A Helical Minibinder for an Archaeal Glycine Cleavage System H Protein

The surface covered by the binder in this study lay across several strands and adjoining loops of a probable glycine cleavage system H protein from Archaea. It combined a tyrosine and some aliphatic side chains with a number of acidic groups.

Target sequence: MSDISGLEFPEDLKYTPTHEWARIEGDTAVVGITAYATHHLTDIVYLEPPIVGERAVQFKELEPEGAVESVKASTPIYSPFTGEILEINEELVDAPEMLNDDCYGNWIYKMKIEDPSEIDKLLDVEAYKKHAEQEEH

Starting sequence of the 82-residue minibinder: SYREELQAYHRKLILRYIYIQLLTMYAYRRYNRTKGKYEAGEVSKKEFEAALATLEAELAKMAADAAETLALINEAEGLLNQ

Computed backbone of the complex, before any changes:
Amino acid sequence: MSDISGLEFPEDLKYTPTHEWARIEGDTAVVGITAYATHHLTDIVYLEPPIVGERAVQFKELEPEGAVESVKASTPIYSPFTGEILEINEELVDAPEMLNDDCYGNWIYKMKIEDPSEIDKLLDVEAYKKHAEQEEH
Amino acid sequence: SYREELQAYHRKLILRYIYIQLLTMYAYRRYNRTKGKYEAGEVSKKEFEAALATLEAELAKMAADAAETLALINEAEGLLNQ
Repeated sequence: MSDISGLEFPEDLKYTPTHEWARIEGDTAVVGITAYATHHLTDIVYLEPPIVGERAVQFKELEPEGAVESVKASTPIYSPFTGEILEINEELVDAPEMLNDDCYGNWIYKMKIEDPSEIDKLLDVEAYKKHAEQEEH
Repeated sequence: SYREELQAYHRKLILRYIYIQLLTMYAYRRYNRTKGKYEAGEVSKKEFEAALATLEAELAKMAADAAETLALINEAEGLLNQ
């Protein structure tokens, strides 16, 4: 039995198996980490943002930079899409603990969606919830 | 209670100390990336020297902040052990 009861997963987002969310806005995506990720990381202390202009690859770690650090663990950020990194949430970089307060309001970066067919490879909320429940065990 | 407040203060200092260590780690990581590019002929000597100067300034600040934070941690631990 998964212990994710009480965690919120918005219905209007797409999800990765590695616990990133994406909000699709035309040919761009807004990207963050889910409540499952922040719950398991506990106190988030540092955000290494990705570099604007670098190219992300779907389901791969952001390179050369892109990670979240907590008292418990360091986790790379895996991109939901392939495309150029367009913007960093600088307020979040200055106060990464805001991810523990509201991980859906505190997006990490925005990116170009180079190949729209990649949308179909992401999880909707129901598939993501099922994945998260299985991974909890 | 006073002890509960002191424990919370102590925890906040520990988190700040960890944060400073992470800043230091990432400062070195950025510098080493530029150093590697310089050794591969991908950036100029001027760019490499600027990266070193940036690292040195960052390390000086972080060392001062870490020393201050560590001193406060030691004081808080002394009070908690009374």

On the target, the strands contributed Val45, Tyr46, Glu48, Ala67, Glu69 and Ser70 to the site, and the loops contributed Asp43, Ile51, Pro64, Glu65 and Val71. All structures and binding outcomes described here were predicted by computation, and none was measured. Each mutant carried one mutation in the binder's first helix and was compared with the parent sequence, meaning the best design up to that point.

Mutant 1. Y19I was evaluated for its effect on binding, and the prediction was unfavorable. The mutation exchanged an aromatic ring for a smaller, β-branched side chain. Neither the starting design nor the mutant could be placed reliably on the target, so no contacts were available to explain the difference. The starting design remained the parent sequence.

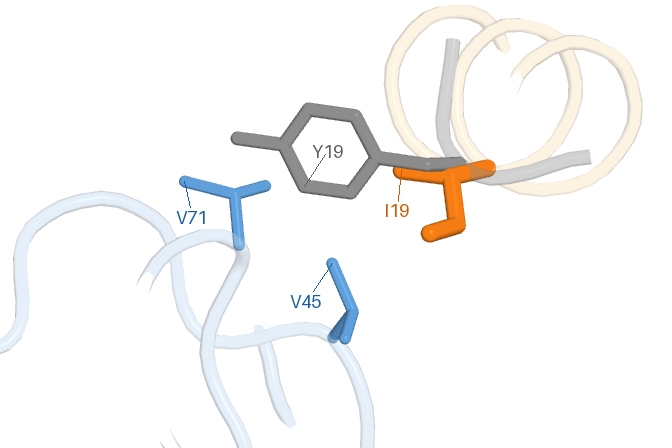
Y19I near target Val45 and Val71, with the old binder laid onto the new pose, the old side chain gray, the new one orange and target residues blue. Dashes in these pictures mark polar contacts in a single prediction; the text follows the consensus of the predictions, so the two can differ.

Mutant 2. Bearing L22F, the binder was predicted to bind far more strongly. The leucine version had lacked a dependable pose, whereas the new phenylalanine settled against target Val45, Tyr46 and Glu69. A broad, flat ring probably suited the nonpolar patch formed by the valine, the tyrosine and the methylene groups of the glutamate. L22F was carried forward.

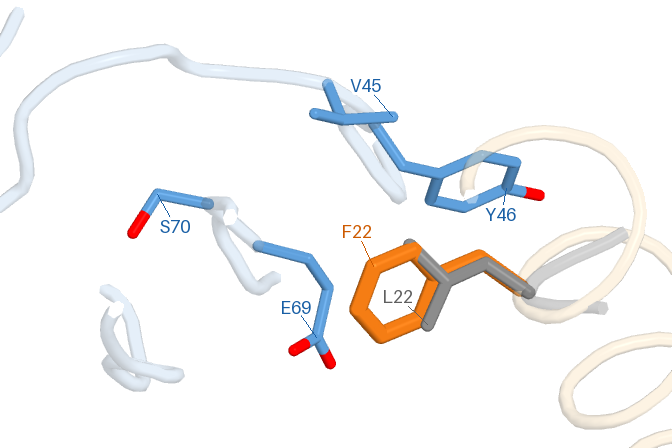
L22F beside target Val45, Tyr46, Glu69 and Ser70.

Mutant 3. With F22Y, the binder ranked below the parent sequence in predicted binding. Tyrosine still lay against target Tyr46 and Glu69 and added a hydrogen bond to the backbone of Ser70, but it gave up the contact with Val45. The new bond apparently did not repay the lost nonpolar packing and the cost of stripping water from a hydroxyl group.

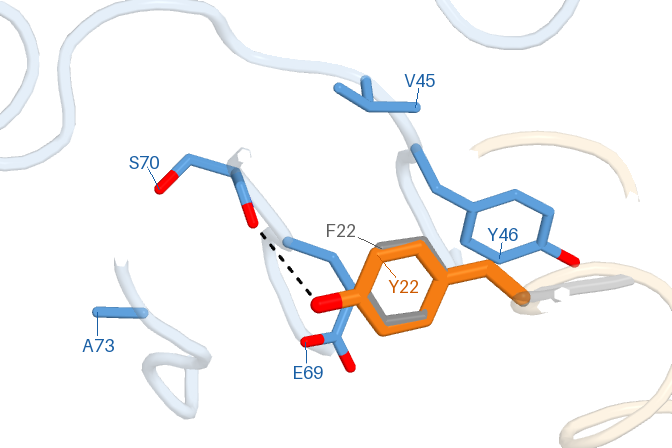
F22Y with target Val45, Tyr46, Glu69, Ser70 and Ala73.

Mutant 4. Modelled binding by the F22I mutant trailed that of the parent sequence. Isoleucine reached target Tyr46 and Glu69 but missed Val45. Elsewhere, binder Ile18 moved from target Val45 to Val71, and binder Arg33 lost its packing against target Pro64 and Glu65. The shorter, branched side chain seemed to seat the whole helix differently, and the binder kept Phe22.

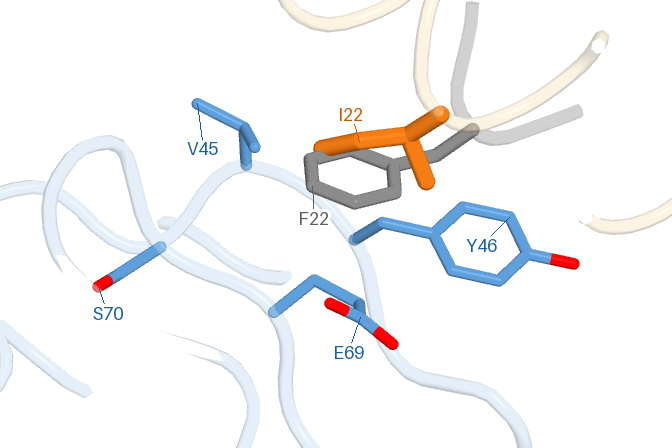
F22I among target Val45, Tyr46, Glu69 and Ser70.

Mutant 5. When L23K was assessed, the predicted effect on binding was favorable. Lysine rested against target Tyr46 as leucine had, while binder Leu15 gained contact with target Val45 and binder Tyr19 with target Pro96. Its methylene chain could stand in for leucine, and its positive charge may have complemented the acidic surface, although it formed no salt bridge. L23K joined L22F in the parent sequence.

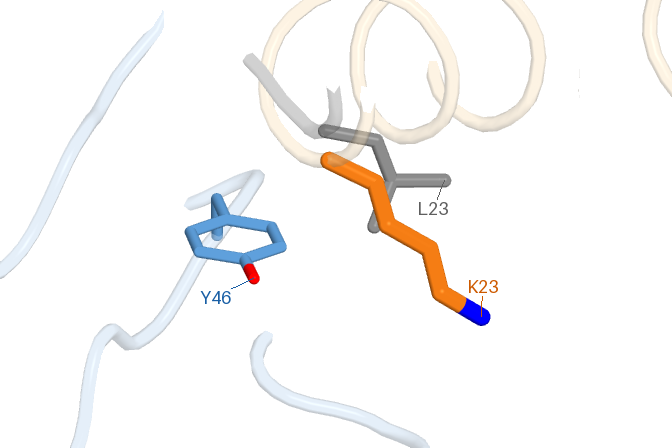
L23K next to target Tyr46.

Mutant 6. Carrying R30N, the binder was expected to hold the target less strongly. Arginine had lain along target Glu65, which the shorter asparagine only grazed. Binder Arg29 picked up a salt bridge to that glutamate, but this evidently did not make up for removing a long, cationic side chain. The mutation was dropped.

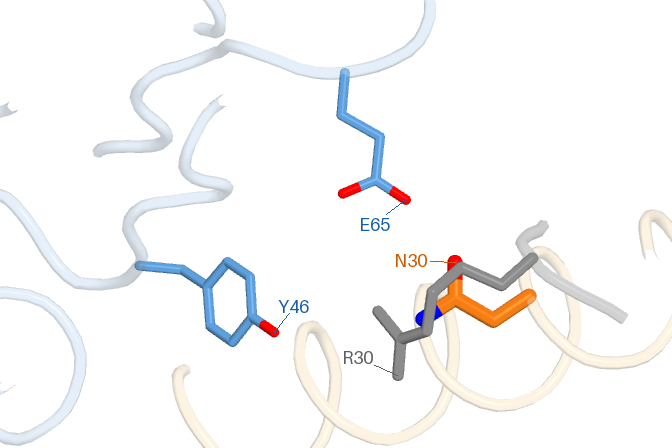
R30N with target Tyr46 and Glu65.

Mutant 7. With F22G, the design fell far below the parent sequence as a predicted binder. Glycine left no side chain to cover target Val45, Tyr46 and Glu69, and the complex no longer had a well-defined arrangement. This suggested that the phenyl ring anchored the interface, though the flexibility of glycine may also have weakened the helix.

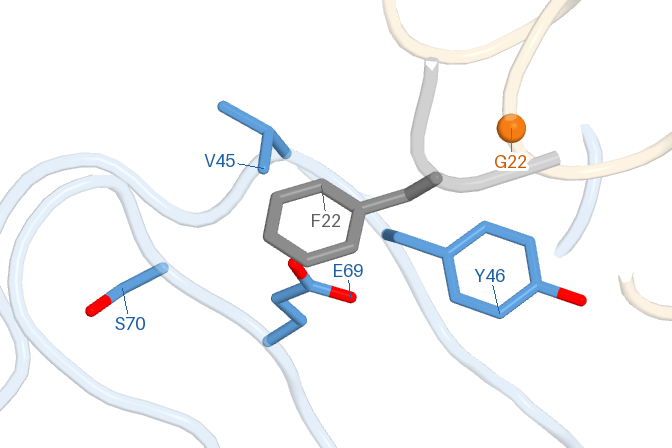
F22G opposite target Val45, Tyr46, Glu69 and Ser70.

Mutant 8. Computed binding by the L15I mutant fell short of that of the parent sequence. Leucine had spanned target Asp43 and Val45, whereas isoleucine met only Val45. Because the two side chains are isomers, the difference pointed to shape: branching close to the backbone probably left less bulk within reach of the target loop. Leucine was retained.

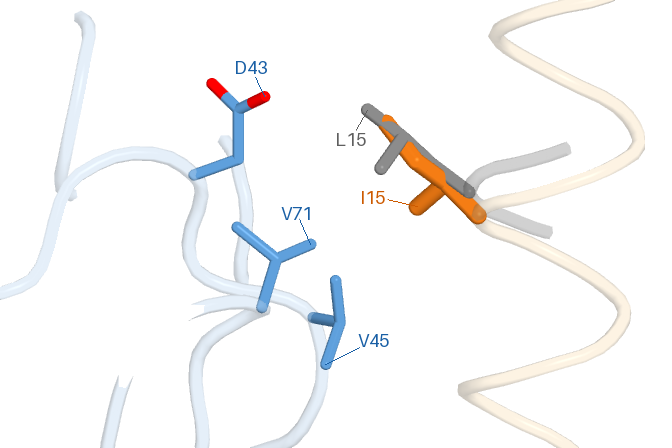
L15I near target Asp43, Val45 and Val71.

Mutant 9. R30A was examined, and the computed verdict on binding was unfavorable. The packing of arginine against target Glu65 dwindled to a marginal contact, as it had with asparagine. Since a polar and a nonpolar replacement both fared worse, the missing property was probably length, positive charge or both. Binder Arg30 stayed.

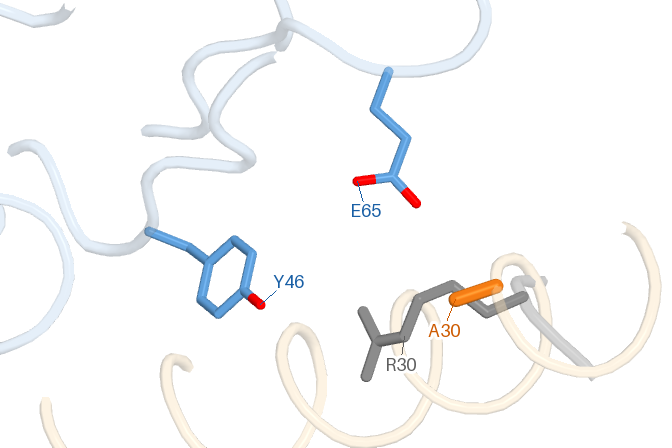
R30A alongside target Tyr46 and Glu65.

Mutant 10. Bearing R33M, the binder had a lower predicted affinity. Arginine had pressed against target Pro64 and Glu65 and formed a salt bridge with the latter, while methionine scarcely reached either. Methionine is also long and flexible, so the charge pair was likely what held this part of the helix to the loop. The parent sequence was unchanged.

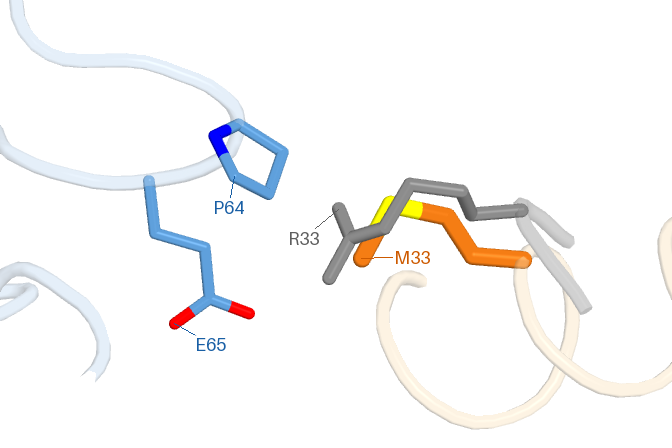
R33M beside target Pro64 and Glu65.

Mutant 11. With Y26D, the binder was predicted to rank far below the parent sequence. The binder's tyrosine had covered target Tyr46, Glu48 and Glu69 and made a hydrogen bond to Glu69. With aspartate, no trustworthy pose emerged. The mutation probably imposed two penalties, removing a large packing surface and placing a negative charge among glutamates, and it was set aside.

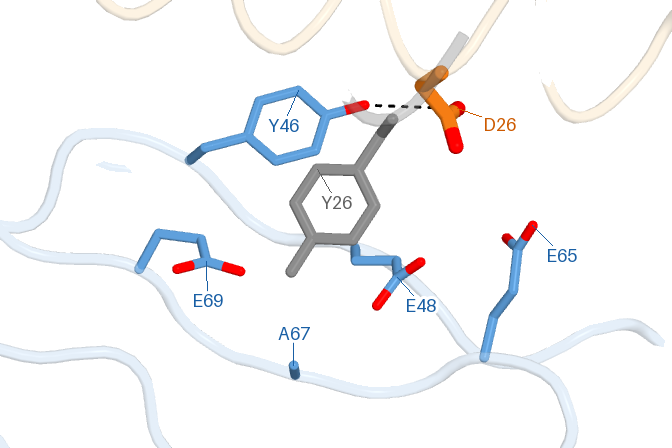
Y26D with target Tyr46, Glu48, Glu65, Ala67 and Glu69.

Mutant 12. Predicted binding by the F22K mutant lagged far behind that of the parent sequence. Lysine kept contact with target Tyr46 and Glu69 and formed a salt bridge to the glutamate, but target Val45 lost its packing with both position 22 and Leu15 of the binder. As with tyrosine here, an added polar interaction seemed a poor exchange for covering the valine.

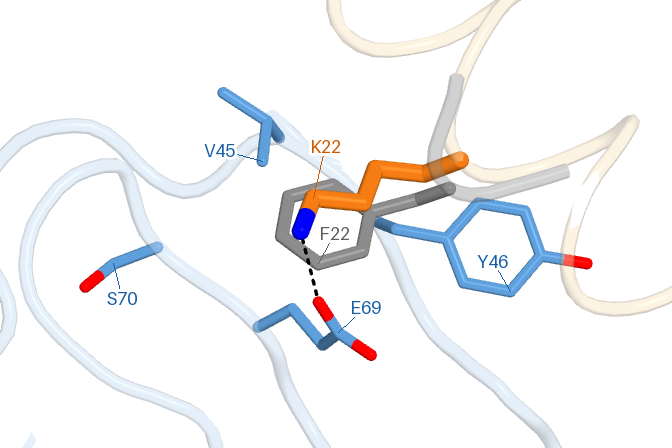
F22K near target Val45, Tyr46, Glu69 and Ser70.

Mutant 13. K23F was evaluated, and the prediction for binding was strongly unfavorable. Lysine had leaned on target Tyr46, but the phenylalanine mutant could not be positioned with any certainty, which left the cause unresolved. Both leucine and lysine had been accommodated, so a rigid ring may have crowded the site in addition to removing a charge. The binder kept Lys23.

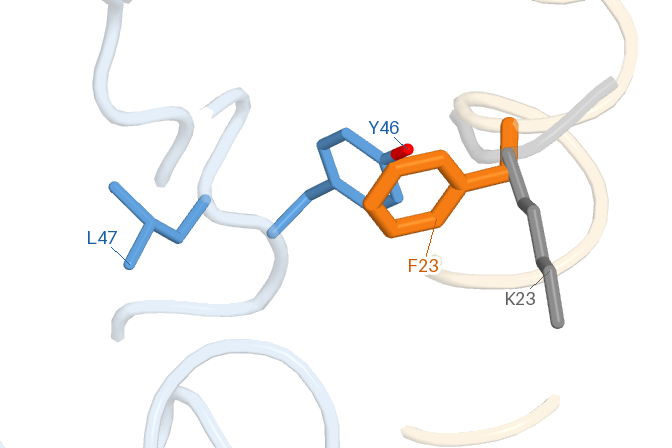
K23F beside target Tyr46 and Leu47, with the mutant laid onto the earlier design's pose.

Mutant 14. Carrying Y19G, the binder was modelled as binding more strongly. Tyrosine had made contact with target Tyr46 and Pro96, whereas glycine merely brushed Val45 and Tyr46. Farther along the helix, binder Arg30 gained a salt bridge with target Glu48. The local contacts did not explain the gain, but removing bulk may have let the helix settle more favorably. Y19G entered the parent sequence alongside L22F and L23K.

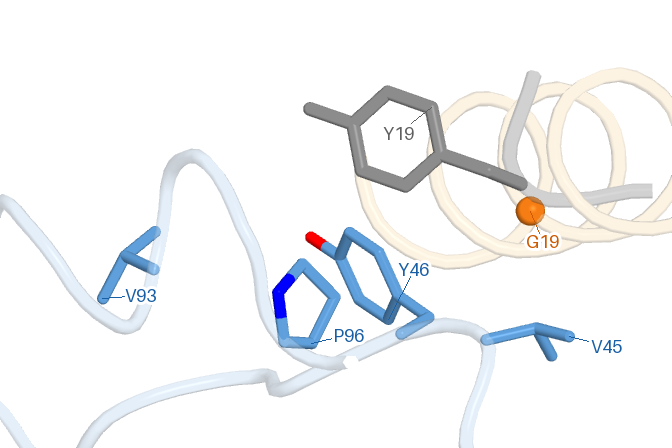
Y19G with target Val45, Tyr46, Val93 and Pro96.

Mutant 15. With Y26K, the binder stood far below the parent sequence in computed binding. Lysine packed against target Tyr46 and Glu48 and formed salt bridges with Glu48 and Glu69. However, the tyrosine's packing and hydrogen bond with target Glu69 disappeared, as did the bridge from binder Arg30 to target Glu48. Complementary charge apparently could not replace the phenol ring, and the lysine may have competed with the arginine for one carboxylate.

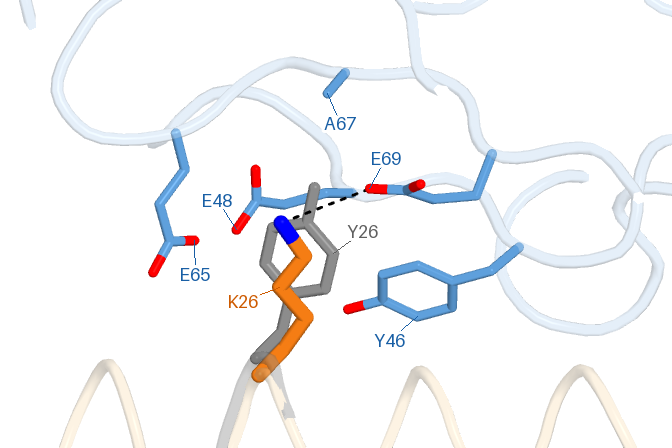
Y26K among target Tyr46, Glu48, Glu65, Ala67 and Glu69.

Mutant 16. Binding by the G19P mutant was predicted to trail that of the parent sequence by a wide margin. Proline made fuller contact with target Val45 and Tyr46 than glycine had, but binder Leu15 came away from target Val45. Proline lacks the amide hydrogen needed for helical hydrogen bonding, and distortion of the helix probably outweighed the added packing. Glycine was retained.

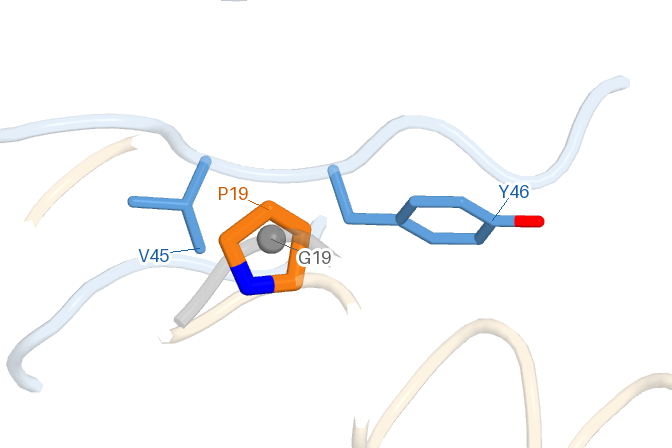
G19P next to target Val45 and Tyr46.

Mutant 17. L15H was assessed, and its predicted effect on binding was neutral. Histidine spanned target Asp43 and Val45 as leucine had, although binder Arg11 lost its salt bridge to target Asp43. Taken with the isoleucine result, this suggested that reaching both target residues mattered more than being strictly aliphatic. With no clear advantage, the mutation was not adopted.

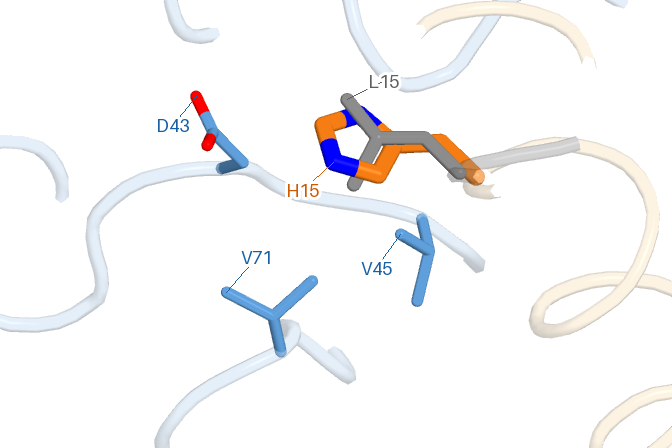
L15H alongside target Asp43, Val45 and Val71.

Mutant 18. Bearing R30M, the binder was expected to bind far less strongly. Methionine lay against target Ile51, abandoning the arginine's salt bridge with Glu48 and its contact with Glu65. Binder Arg29 took over the bridge, while binder Tyr26 shifted onto target Pro49 and Glu65 and lost both its packing and its hydrogen bond with Glu69. This displacement of the tyrosine may explain why the penalty was so large.

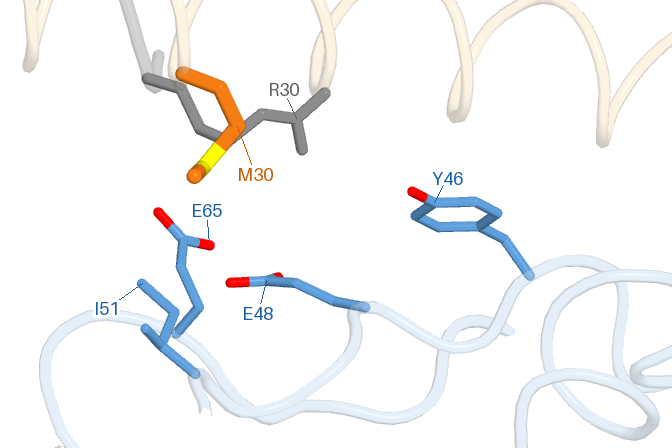
R30M with target Tyr46, Glu48, Ile51 and Glu65.

The best design overall was mutant 14, which combined Y19G, L22F and L23K. It ranked far above the starting design in predicted binding, and its interface was modelled with confidence.

Final sequence: SYREELQAYHRKLILRYIGIQFKTMYAYRRYNRTKGKYEAGEVSKKEFEAALATLEAELAKMAADAAETLALINEAEGLLNQ

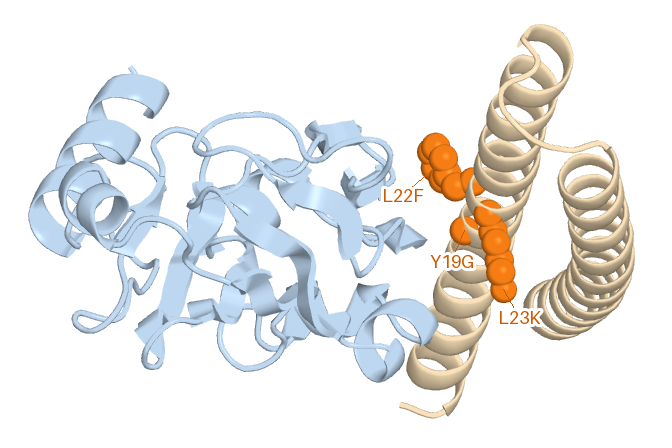
The whole final complex, with the target pale blue, the binder pale orange and the side chains that differ from the start shown as orange spheres.

For this target, the predictions favored a single helical face centered on two aromatic residues. Binder position 22 was best filled by phenylalanine, the only residue tried there that covered target Val45 together with Tyr46 and Glu69. One turn away, position 26 favored tyrosine, which packed against target Tyr46, Glu48 and Glu69 and hydrogen bonded to the last. Beside these rings, the preferred binder residues were glycine at 19 and a flexible lysine at 23. Position 15 accepted leucine or histidine, each able to span target Asp43 and Val45.

Around this center, the predictions favored long, positively charged side chains, with binder Arg30 paired to target Glu48 and binder Arg33 to target Glu65. In the final model, binder Arg11 and Arg29 also bridged to target Asp43 and Glu65, respectively, and binder Ile18 rested on target Val45, although these positions were never varied. The binder changes to avoid were loss of either central ring, a hydroxyl on the ring at 22, proline at 19, phenylalanine at 23, isoleucine at 15 or 19, and uncharged replacements at 30 and 33. Acidic as the surface was, the predictions favored positive charge only where it left the aromatic packing intact.